# Changing a nanobody against a MarR family regulator

The target was a MarR family winged helix-turn-helix transcriptional regulator from an uncultured Methanobrevibacter species, possibly just one domain of it. The site was mostly helical, with an adjoining loop.

Target sequence: MKRAYDDLNPTDLTYLINIFYHQNCSQRDLADLLFVSESNVAQIIKRLERNEYITRTPDERNKSRKIINLTVKGKNTVFMIIKNMYEWEAEFFKDYSSEDVGKFKRMLYEYSQKTINSS

Starting nanobody: QVQLQESGGGLVQAGGSLRLSCAASGRTFLYFRSGWFRQAPGKEREFVTAINVIDGSTNYADSVKGRFTISRDNAKNTAYLQMNSLKPEDTAVYYCAGTRGFGPLGLFLTVYWGQGTQVTVSS

Backbone model:
């Protein structure tokens, strides 16, 4: 059972996981990663910050740019999610080829992104 | 390593059209998404459009909706940007980009960038 986090949706998870993976990214970096506008990113980041999953601090190299990092709550949440995903992936795909697994991962990513980009 | 090569940029009069191409090459995995960004002189790079490599669904920045169309030929691993009704405001270096996933369920993302191609729209 994935832990019930009433204040997180699938889009939020994609953001948190990539904030974890990329370390010290900005809102523009996330917009680039997710192929969406910075305004779309800002809406999600504001909610994640309000719910205490992330913090924003000024970039020492460019004060107009804010660096996004996970809080202790955010790190613990993402770590548990990643661990559960690896365990599920290993069991679910143990009999599938790497090519088929790759196709599935692309489909899952695109499915999760449709709610971000629907207009 | 994936390499992206844009082509098709140039000078065009306002109201005209251009078609950009982005060919992907190299030893690599399939992209999850292909897309285009642009950067005008003195401005930050901005999102233009993206296409889902699997189901073909698209999204567009508001400033280009109805004028630009993204498409993809998966057999050639090439994305296309058809730009119609061009305006001087569309003048920029256009970058193609692709995302690839790693890690659990492919959710760790990396973006690969092309070198850019200049599009200049004269009034």
């Amino acid at each position: 059972m994935k832990r019930a986090y009433d204040d997180l949706n699938p889009t939020d998870l994609t953001y948190l996981i990539n904030i974890f993976y990329h370390q010290n990214c900005s809102q523009r970096d996330l917009a680039d990663l997710l192929f969406v506008s910075e305004s779309n990113v800002a809406q999600i980041i504001k909610r994640l910050e309000r719910n205490e999953y992330i913090t924003r601090t000024p970039d020492e190299r460019n004060k107009s740019r804010k660096i996004i990092n996970l809080t202790v709550k955010g790190k613990n949440t993402v770590f548990m999610i990643i661990k559960n995903m690896y365990e599920w992936e290993a069991e679910f795909f143990k009999d599938y080829s790497s090519e088929d697994v790759g196709k599935f991962k692309r489909m899952l990513y695109e499915y999760s992104q449709k709610t971000i980009n629907s207009s | 390593q994936v390499q992206l090569q844009e082509s098709g940029g140039g000078l065009v009069q306002a109201g005209g059209s251009l078609r950009l191409s982005c060919a992907a090459s190299g030893r690599t995995f399939l992209y999850f998404r292909s897309g285009w960004f642009r950067q005008a002189p003195g401005k930050e790079r901005e999102f233009v459009t993206a296409i889902n490599v699997i189901d073909g669904s698209t999204n567009y920045a508001d400033s280009v909706k109805g004028r630009f169309t993204i498409s993809r030929d998966n057999a050639k691993n090439t994305a296309y940007l058809q730009m119609n009704s061009l305006k001087p405001e569309d003048t920029a270096v256009y970058y193609c980009a692709g995302t690839r996933g790693f890690g659990p369920l492919g959710l760790f993302l990396t973006v690969y960038w092309g070198q850019g191609t200049q599009v200049t729209v004269s009034s």

Numbering is sequential along each chain, without an antibody scheme. All structures and outcomes here were computed with a model, and none was measured.

Initially, the nanobody's CDR3 lay against target residues including Ile17, Asn18, Tyr21 and Met85, while framework and CDR side chains surrounded the target's Phe35. Each candidate was built on the running best and compared with it.

## 1. Arg33→Ser + Ile54→Val + Phe108→Tyr

This candidate was predicted to be harmful and was dropped. Arg33 in CDR1 had touched target Phe35, Ile54 in CDR2 had no stable partner, and Phe108 in CDR3 had rested on target Ile17, Tyr21 and Ile82. Serine shortens the reach and tyrosine brings a hydroxyl to a greasy patch, but without a reliable pose neither could be blamed.

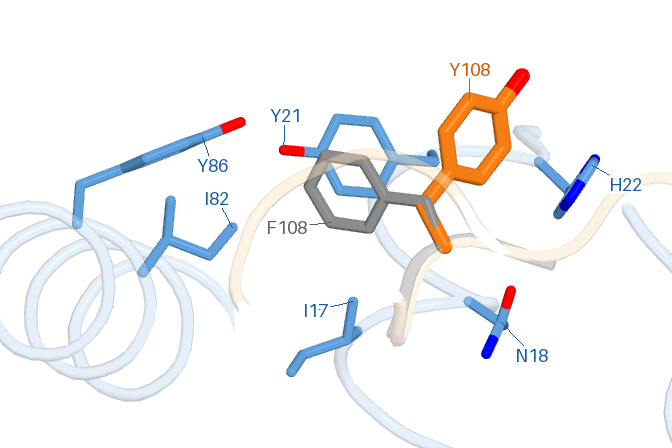
Phe108→Tyr near target Ile17, Tyr21 and Ile82, with the old side chain gray, the new one orange and target residues blue. Throughout, dashed lines are the polar contacts of just the one model drawn; the text counts only contacts that most of the models share.

## 2. Arg33→Leu + Leu107→Asn

The modelled interface deteriorated sharply. Leu107 in CDR3 had lain against target Ile17 and Met85, where a polar asparagine would plausibly fit poorly. However, Arg33 by target Phe35 changed too, and the model found no convincing arrangement to separate the effects.

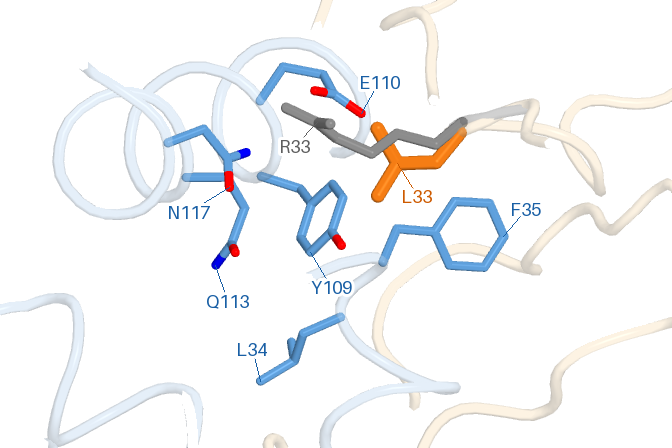
Arg33→Leu, overlaid on the earlier pose near target Phe35, Tyr109 and Glu110.

## 3. Phe108→Ala

This change was predicted to be helpful and became the running best. Alanine kept the contact with target Tyr21 but gave up Ile17 and Ile82, and binder Leu109 stopped packing on target Asn18. In exchange, binder Phe102 reached target Tyr21, and Pro104 gained both Ile17 and Tyr21. Removing the ring apparently let other CDR3 residues settle onto the same patch.

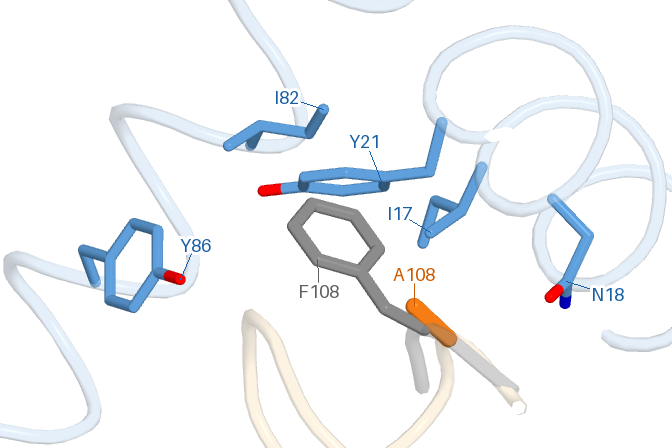
Phe108→Ala beside target Ile17, Tyr21 and Ile82.

## 4. Pro104→Ile + Ala108→Phe

The model judged this pair much less likely to bind and could not place it reliably. Pro104 had been nestled among target Ile17, Tyr21, Ile82, Met85 and Tyr86. Isoleucine lacks proline's backbone constraint, and the returning phenylalanine may have competed for the same space.

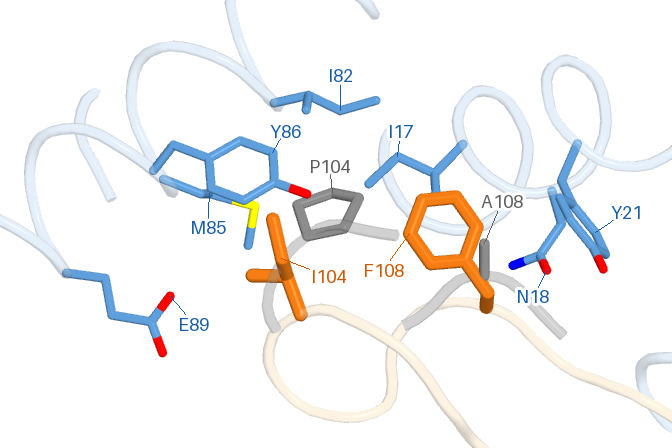
Pro104→Ile and Ala108→Phe among target Ile17, Tyr21, Met85 and Tyr86.

## 5. Gly98→Arg

The prediction for this CDR3 change was harmful. Arginine only grazed target Phe35, as glycine had. Elsewhere, binder Arg33 lost its packing on target Tyr109 and Glu110, and Asn52 lost Glu110, suggesting an indirect effect on neighbouring loops in this design.

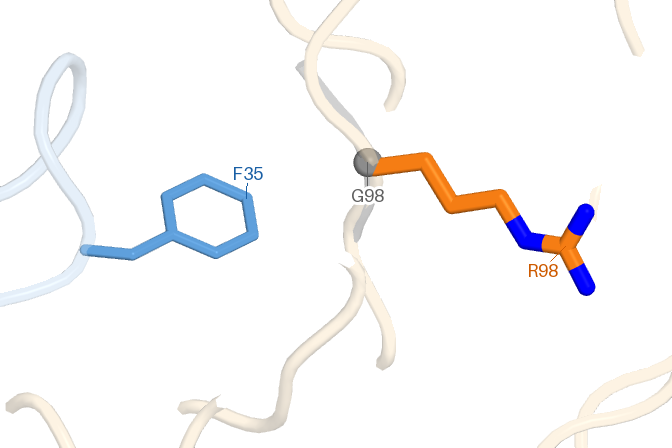
Gly98→Arg near target Phe35, with the old binder overlaid on the new pose.

## 6. Phe102→Leu

Here the modelled interface deteriorated. The CDR3 phenylalanine had leaned on target Tyr21, whereas leucine found no lasting partner. Binder Arg33 also lost target Tyr109, and Pro104 lost Ile17. A flat aromatic ring probably reached the tyrosine better than a shorter, branched chain.

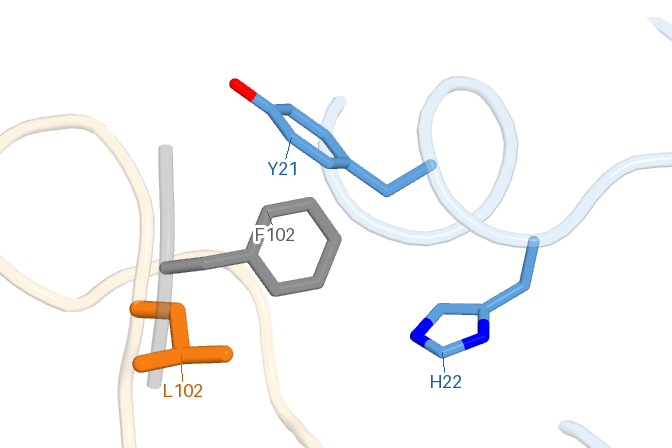
Phe102→Leu beside target Tyr21 and His22.

## 7. Phe32→Tyr + Gly103→Leu + Ala108→Leu

Together these were predicted to be very harmful. Phe32 in CDR1 had contacted target Arg106 and Tyr109, Gly103 had skimmed target Tyr21 and Tyr86, and Ala108 had touched that same Tyr21. Two added leucines may have crowded CDR3, though no dependable pose emerged to check this.

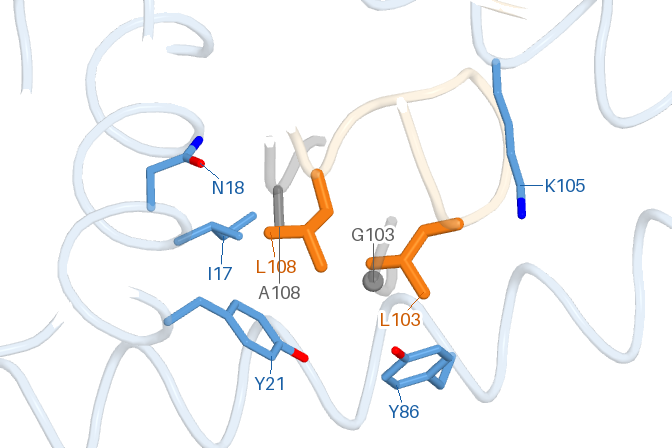
Ala108→Leu and Gly103→Leu, overlaid on the earlier pose near target Tyr21 and Tyr86.

## 8. Leu105→Val

This single change left the nanobody far less likely to bind, by the model. Leu105 in CDR3 had reached target Met85, Trp88, Glu89, Phe93 and Leu108, with a backbone hydrogen bond to Glu89. The variant's placement was uncertain, but valine, shorter and branched nearer the backbone, probably could not fill that pocket.

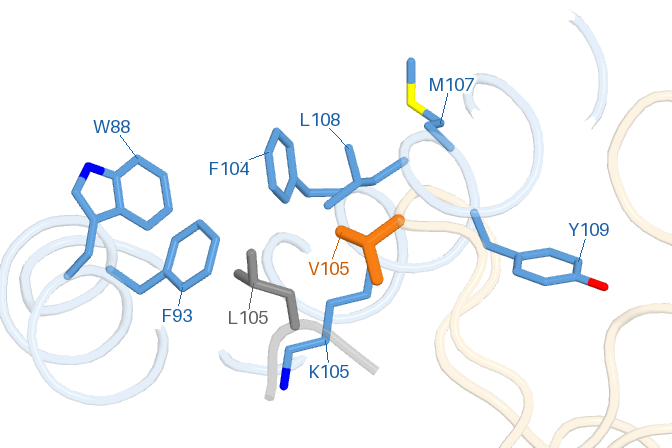
Leu105→Val, overlaid on the earlier pose near target Trp88, Phe93 and Leu108.

## 9. Phe102→Tyr + Gly106→Ala

The pair was predicted to be harmless but brought no gain, so it was not kept. Tyrosine preserved the aromatic contact with target Tyr21, and alanine packed on target Lys105, which glycine had only brushed. Losses by binder Arg33, Pro104 and Leu105, from target Glu110, Ile17 and Phe93 respectively, may have offset this.

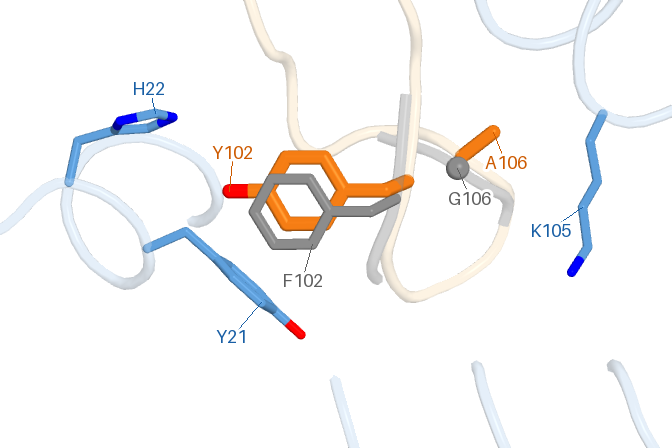
Phe102→Tyr and Gly106→Ala with target Tyr21, His22 and Lys105.

## 10. Thr99→Ser + Leu107→Val + Ala108→Phe

The modelled interface improved, making this the running best. Ser99 still touched target Phe35. Val107 kept target Ile17, Met85 and the backbone hydrogen bond to Asn18, but released target Leu108 and Tyr109. Phe108 again covered target Ile17, Tyr21 and Ile82, and binder Leu109 regained its packing on Asn18. Binder Arg33 and Asn52 lost target Glu110, including Arg33's salt bridge.

Phenylalanine thus returned to the position where removing it had helped. Smaller neighbours may have accommodated it better, although the three changes were not tested separately on this design.

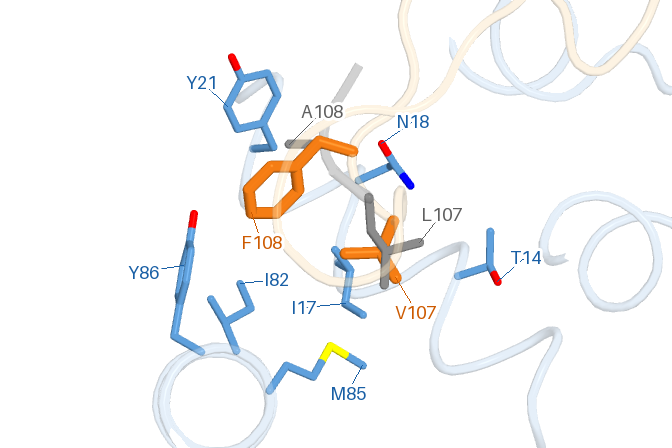
Leu107→Val and Ala108→Phe against target Ile17, Asn18, Tyr21 and Met85.

## 11. Leu30→Gly + Gly98→Arg

By the model, this candidate was more likely to bind, and both changes were carried forward. Leu30 in CDR1 had lacked a consistent contact, while glycine just reached target Tyr109. Binder Phe29 and Ile54 now packed on that tyrosine, and Val53 formed a backbone hydrogen bond to target Gln113.

Arg98 again only grazed target Phe35. Glycine's flexibility may have let CDR1 settle closer, but Arg98's earlier setback came in a different background, so the credit stayed with the pair.

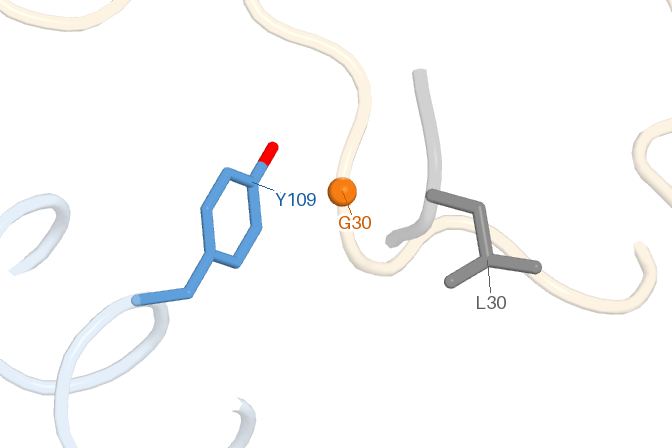
Leu30→Gly next to target Tyr109.

## 12. Phe29→Arg + Ser34→Tyr + Thr99-site Ser→Leu

A large deterioration of the modelled interface followed, with no trustworthy pose. Phe29 had rested on target Arg106 and Tyr109, so arginine there risked charge repulsion. Ser34 and Ser99 both bordered target Phe35, where larger side chains may not have fitted.

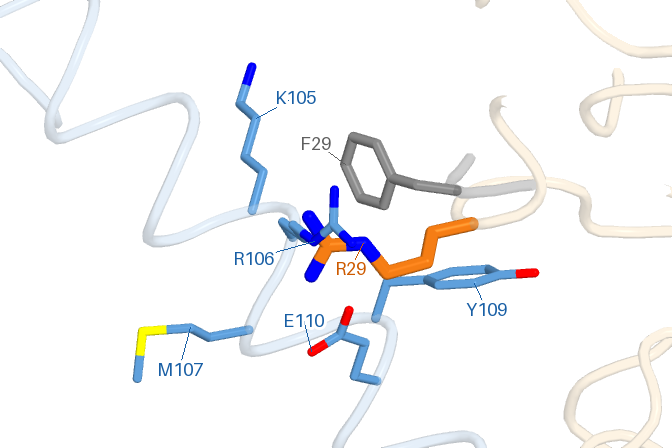
Phe29→Arg, overlaid on the earlier pose near target Lys105, Arg106 and Tyr109.

## 13. Pro104→Asp

Aspartate was predicted to be strongly harmful, and the model no longer settled on a binding mode. Proline had packed on target Met85 and Tyr86. The change probably loosened the loop while putting a negative charge on a hydrophobic surface near target Glu89.

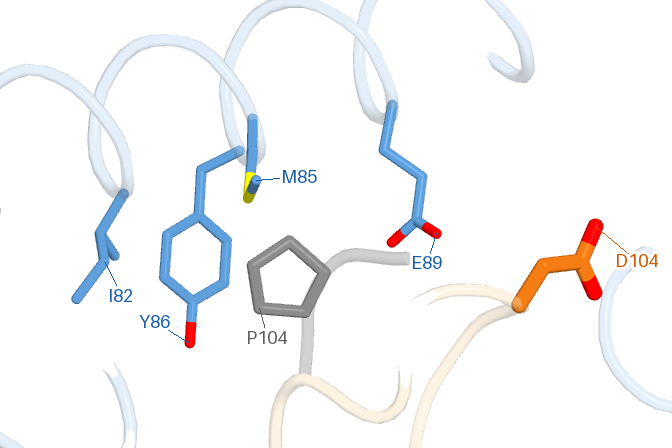
Pro104→Asp, overlaid on the earlier pose near target Met85, Tyr86 and Glu89.

## 14. Arg33→Tyr + Ile51→Leu + Phe108→Leu

These changes made binding much less likely in the model. Arg33 had contacted target Phe35, Ile51 in CDR2 had scarcely reached target Ser119, and Phe108 had covered target Ile17, Tyr21 and Ile82. Leucine may have covered that patch less well, but the pose was too uncertain to identify a cause.

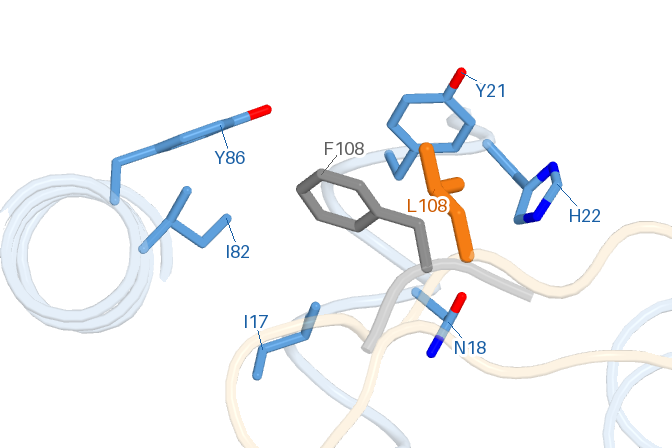
Phe108→Leu, overlaid on the earlier pose near target Ile17, Tyr21 and Ile82.

## 15. Gly35→Leu + Ala97→Trp

The predicted harm was severe. Binder Gly35 in CDR1 had lightly touched the target's Phe35, and Ala97 in CDR3 had packed on it. No credible complex was obtained, perhaps because the bulky replacements filled the hollow that received the target's ring.

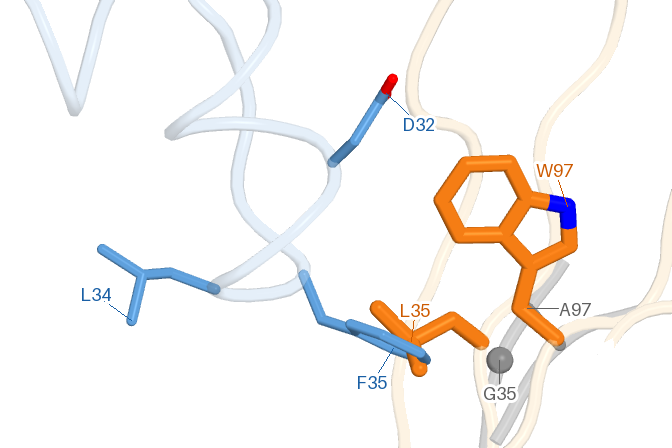
Ala97→Trp and Gly35→Leu, overlaid on the earlier pose near target Asp32 and Phe35.

## 16. Ile54→Leu + Asp55→Thr + Phe108→Val

The modelled interface deteriorated, and the nanobody shifted. In CDR2, position 54 lost target Tyr109 and position 55 lost its faint contact with target Ile116. Val108 left phenylalanine's patch for target Leu33, with backbone hydrogen bonds to Asn18 and His22. Binder Leu105 gained target Leu13, Thr14 and Ile17, but this apparently did not compensate for Phe29 and Tyr31 letting go of target Tyr109.

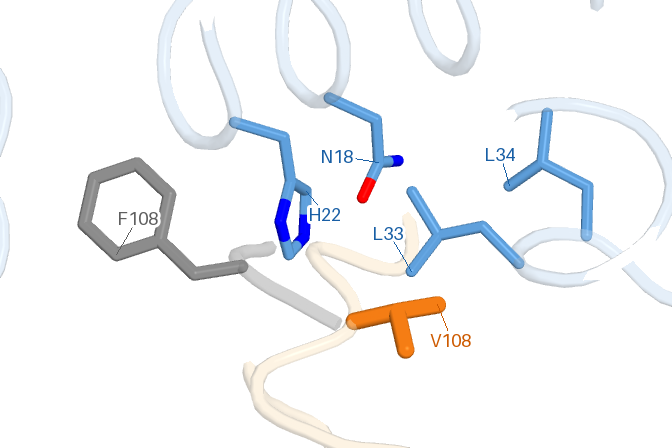
Phe108→Val near target Asn18, His22 and Leu33, with the old binder overlaid on the new pose.

## 17. Phe29→Trp + Phe102→Trp

This pair was predicted to be harmless, and the running best stood. Trp29 kept target Arg106 and Tyr109 and added Lys105. Trp102 reached target Tyr21, which Phe102 no longer held steadily, and binder Phe108 gained target Tyr86. The contacts did not explain why this extra packing brought no benefit.

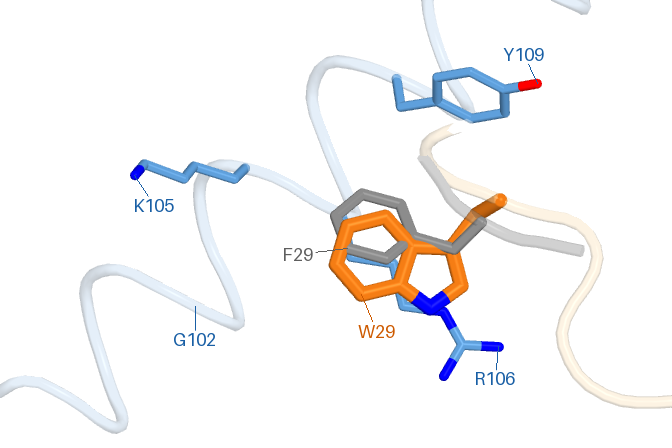
Phe29→Trp beside target Lys105, Arg106 and Tyr109.

## The resulting design

Candidate 11 was the overall best, carrying Leu30→Gly + Gly98→Arg + Thr99→Ser + Leu107→Val. The model placed it confidently and judged it far more likely to bind than the start.

Final nanobody: QVQLQESGGGLVQAGGSLRLSCAASGRTFGYFRSGWFRQAPGKEREFVTAINVIDGSTNYADSVKGRFTISRDNAKNTAYLQMNSLKPEDTAVYYCARSRGFGPLGVFLTVYWGQGTQVTVSS

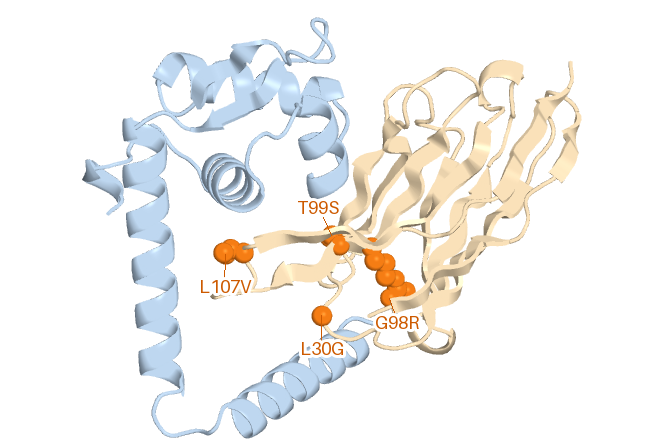
The final complex, with the target pale blue, the binder pale orange and side chains that differ from the start as orange spheres.

## What this target wants

The predictions favored a hydrophobic CDR3, with Pro104 against target Met85 and Tyr86, Leu105 reaching target Trp88, and compact Val107 on target Ile17 and Met85. Binder position 108 depended on context: alanine did better alongside Thr99 and Leu107, while phenylalanine served well with Ser99 and Val107. Aromatic side chains suited position 102 near target Tyr21, and binder Leu109 supplied backbone hydrogen bonds to target Asn18 and His22.

Around target Phe35, the model favored small residues at binder positions 35, 97 and 99, bordered by Phe37, Phe47 and Arg33. Every candidate replacing Arg33 fared worse, though always alongside other changes. Binder Phe29, Phe32 and Ile54 covered target Tyr109. Framework Glu44 and Arg45 formed salt bridges with target Arg28 and Asp32, but were never varied.

The clearest predicted things to avoid were aspartate at binder position 104 and shortening Leu105. Bulk around target Phe35 and a positive charge facing target Arg106 also looked unfavorable, with evidence only from combined changes.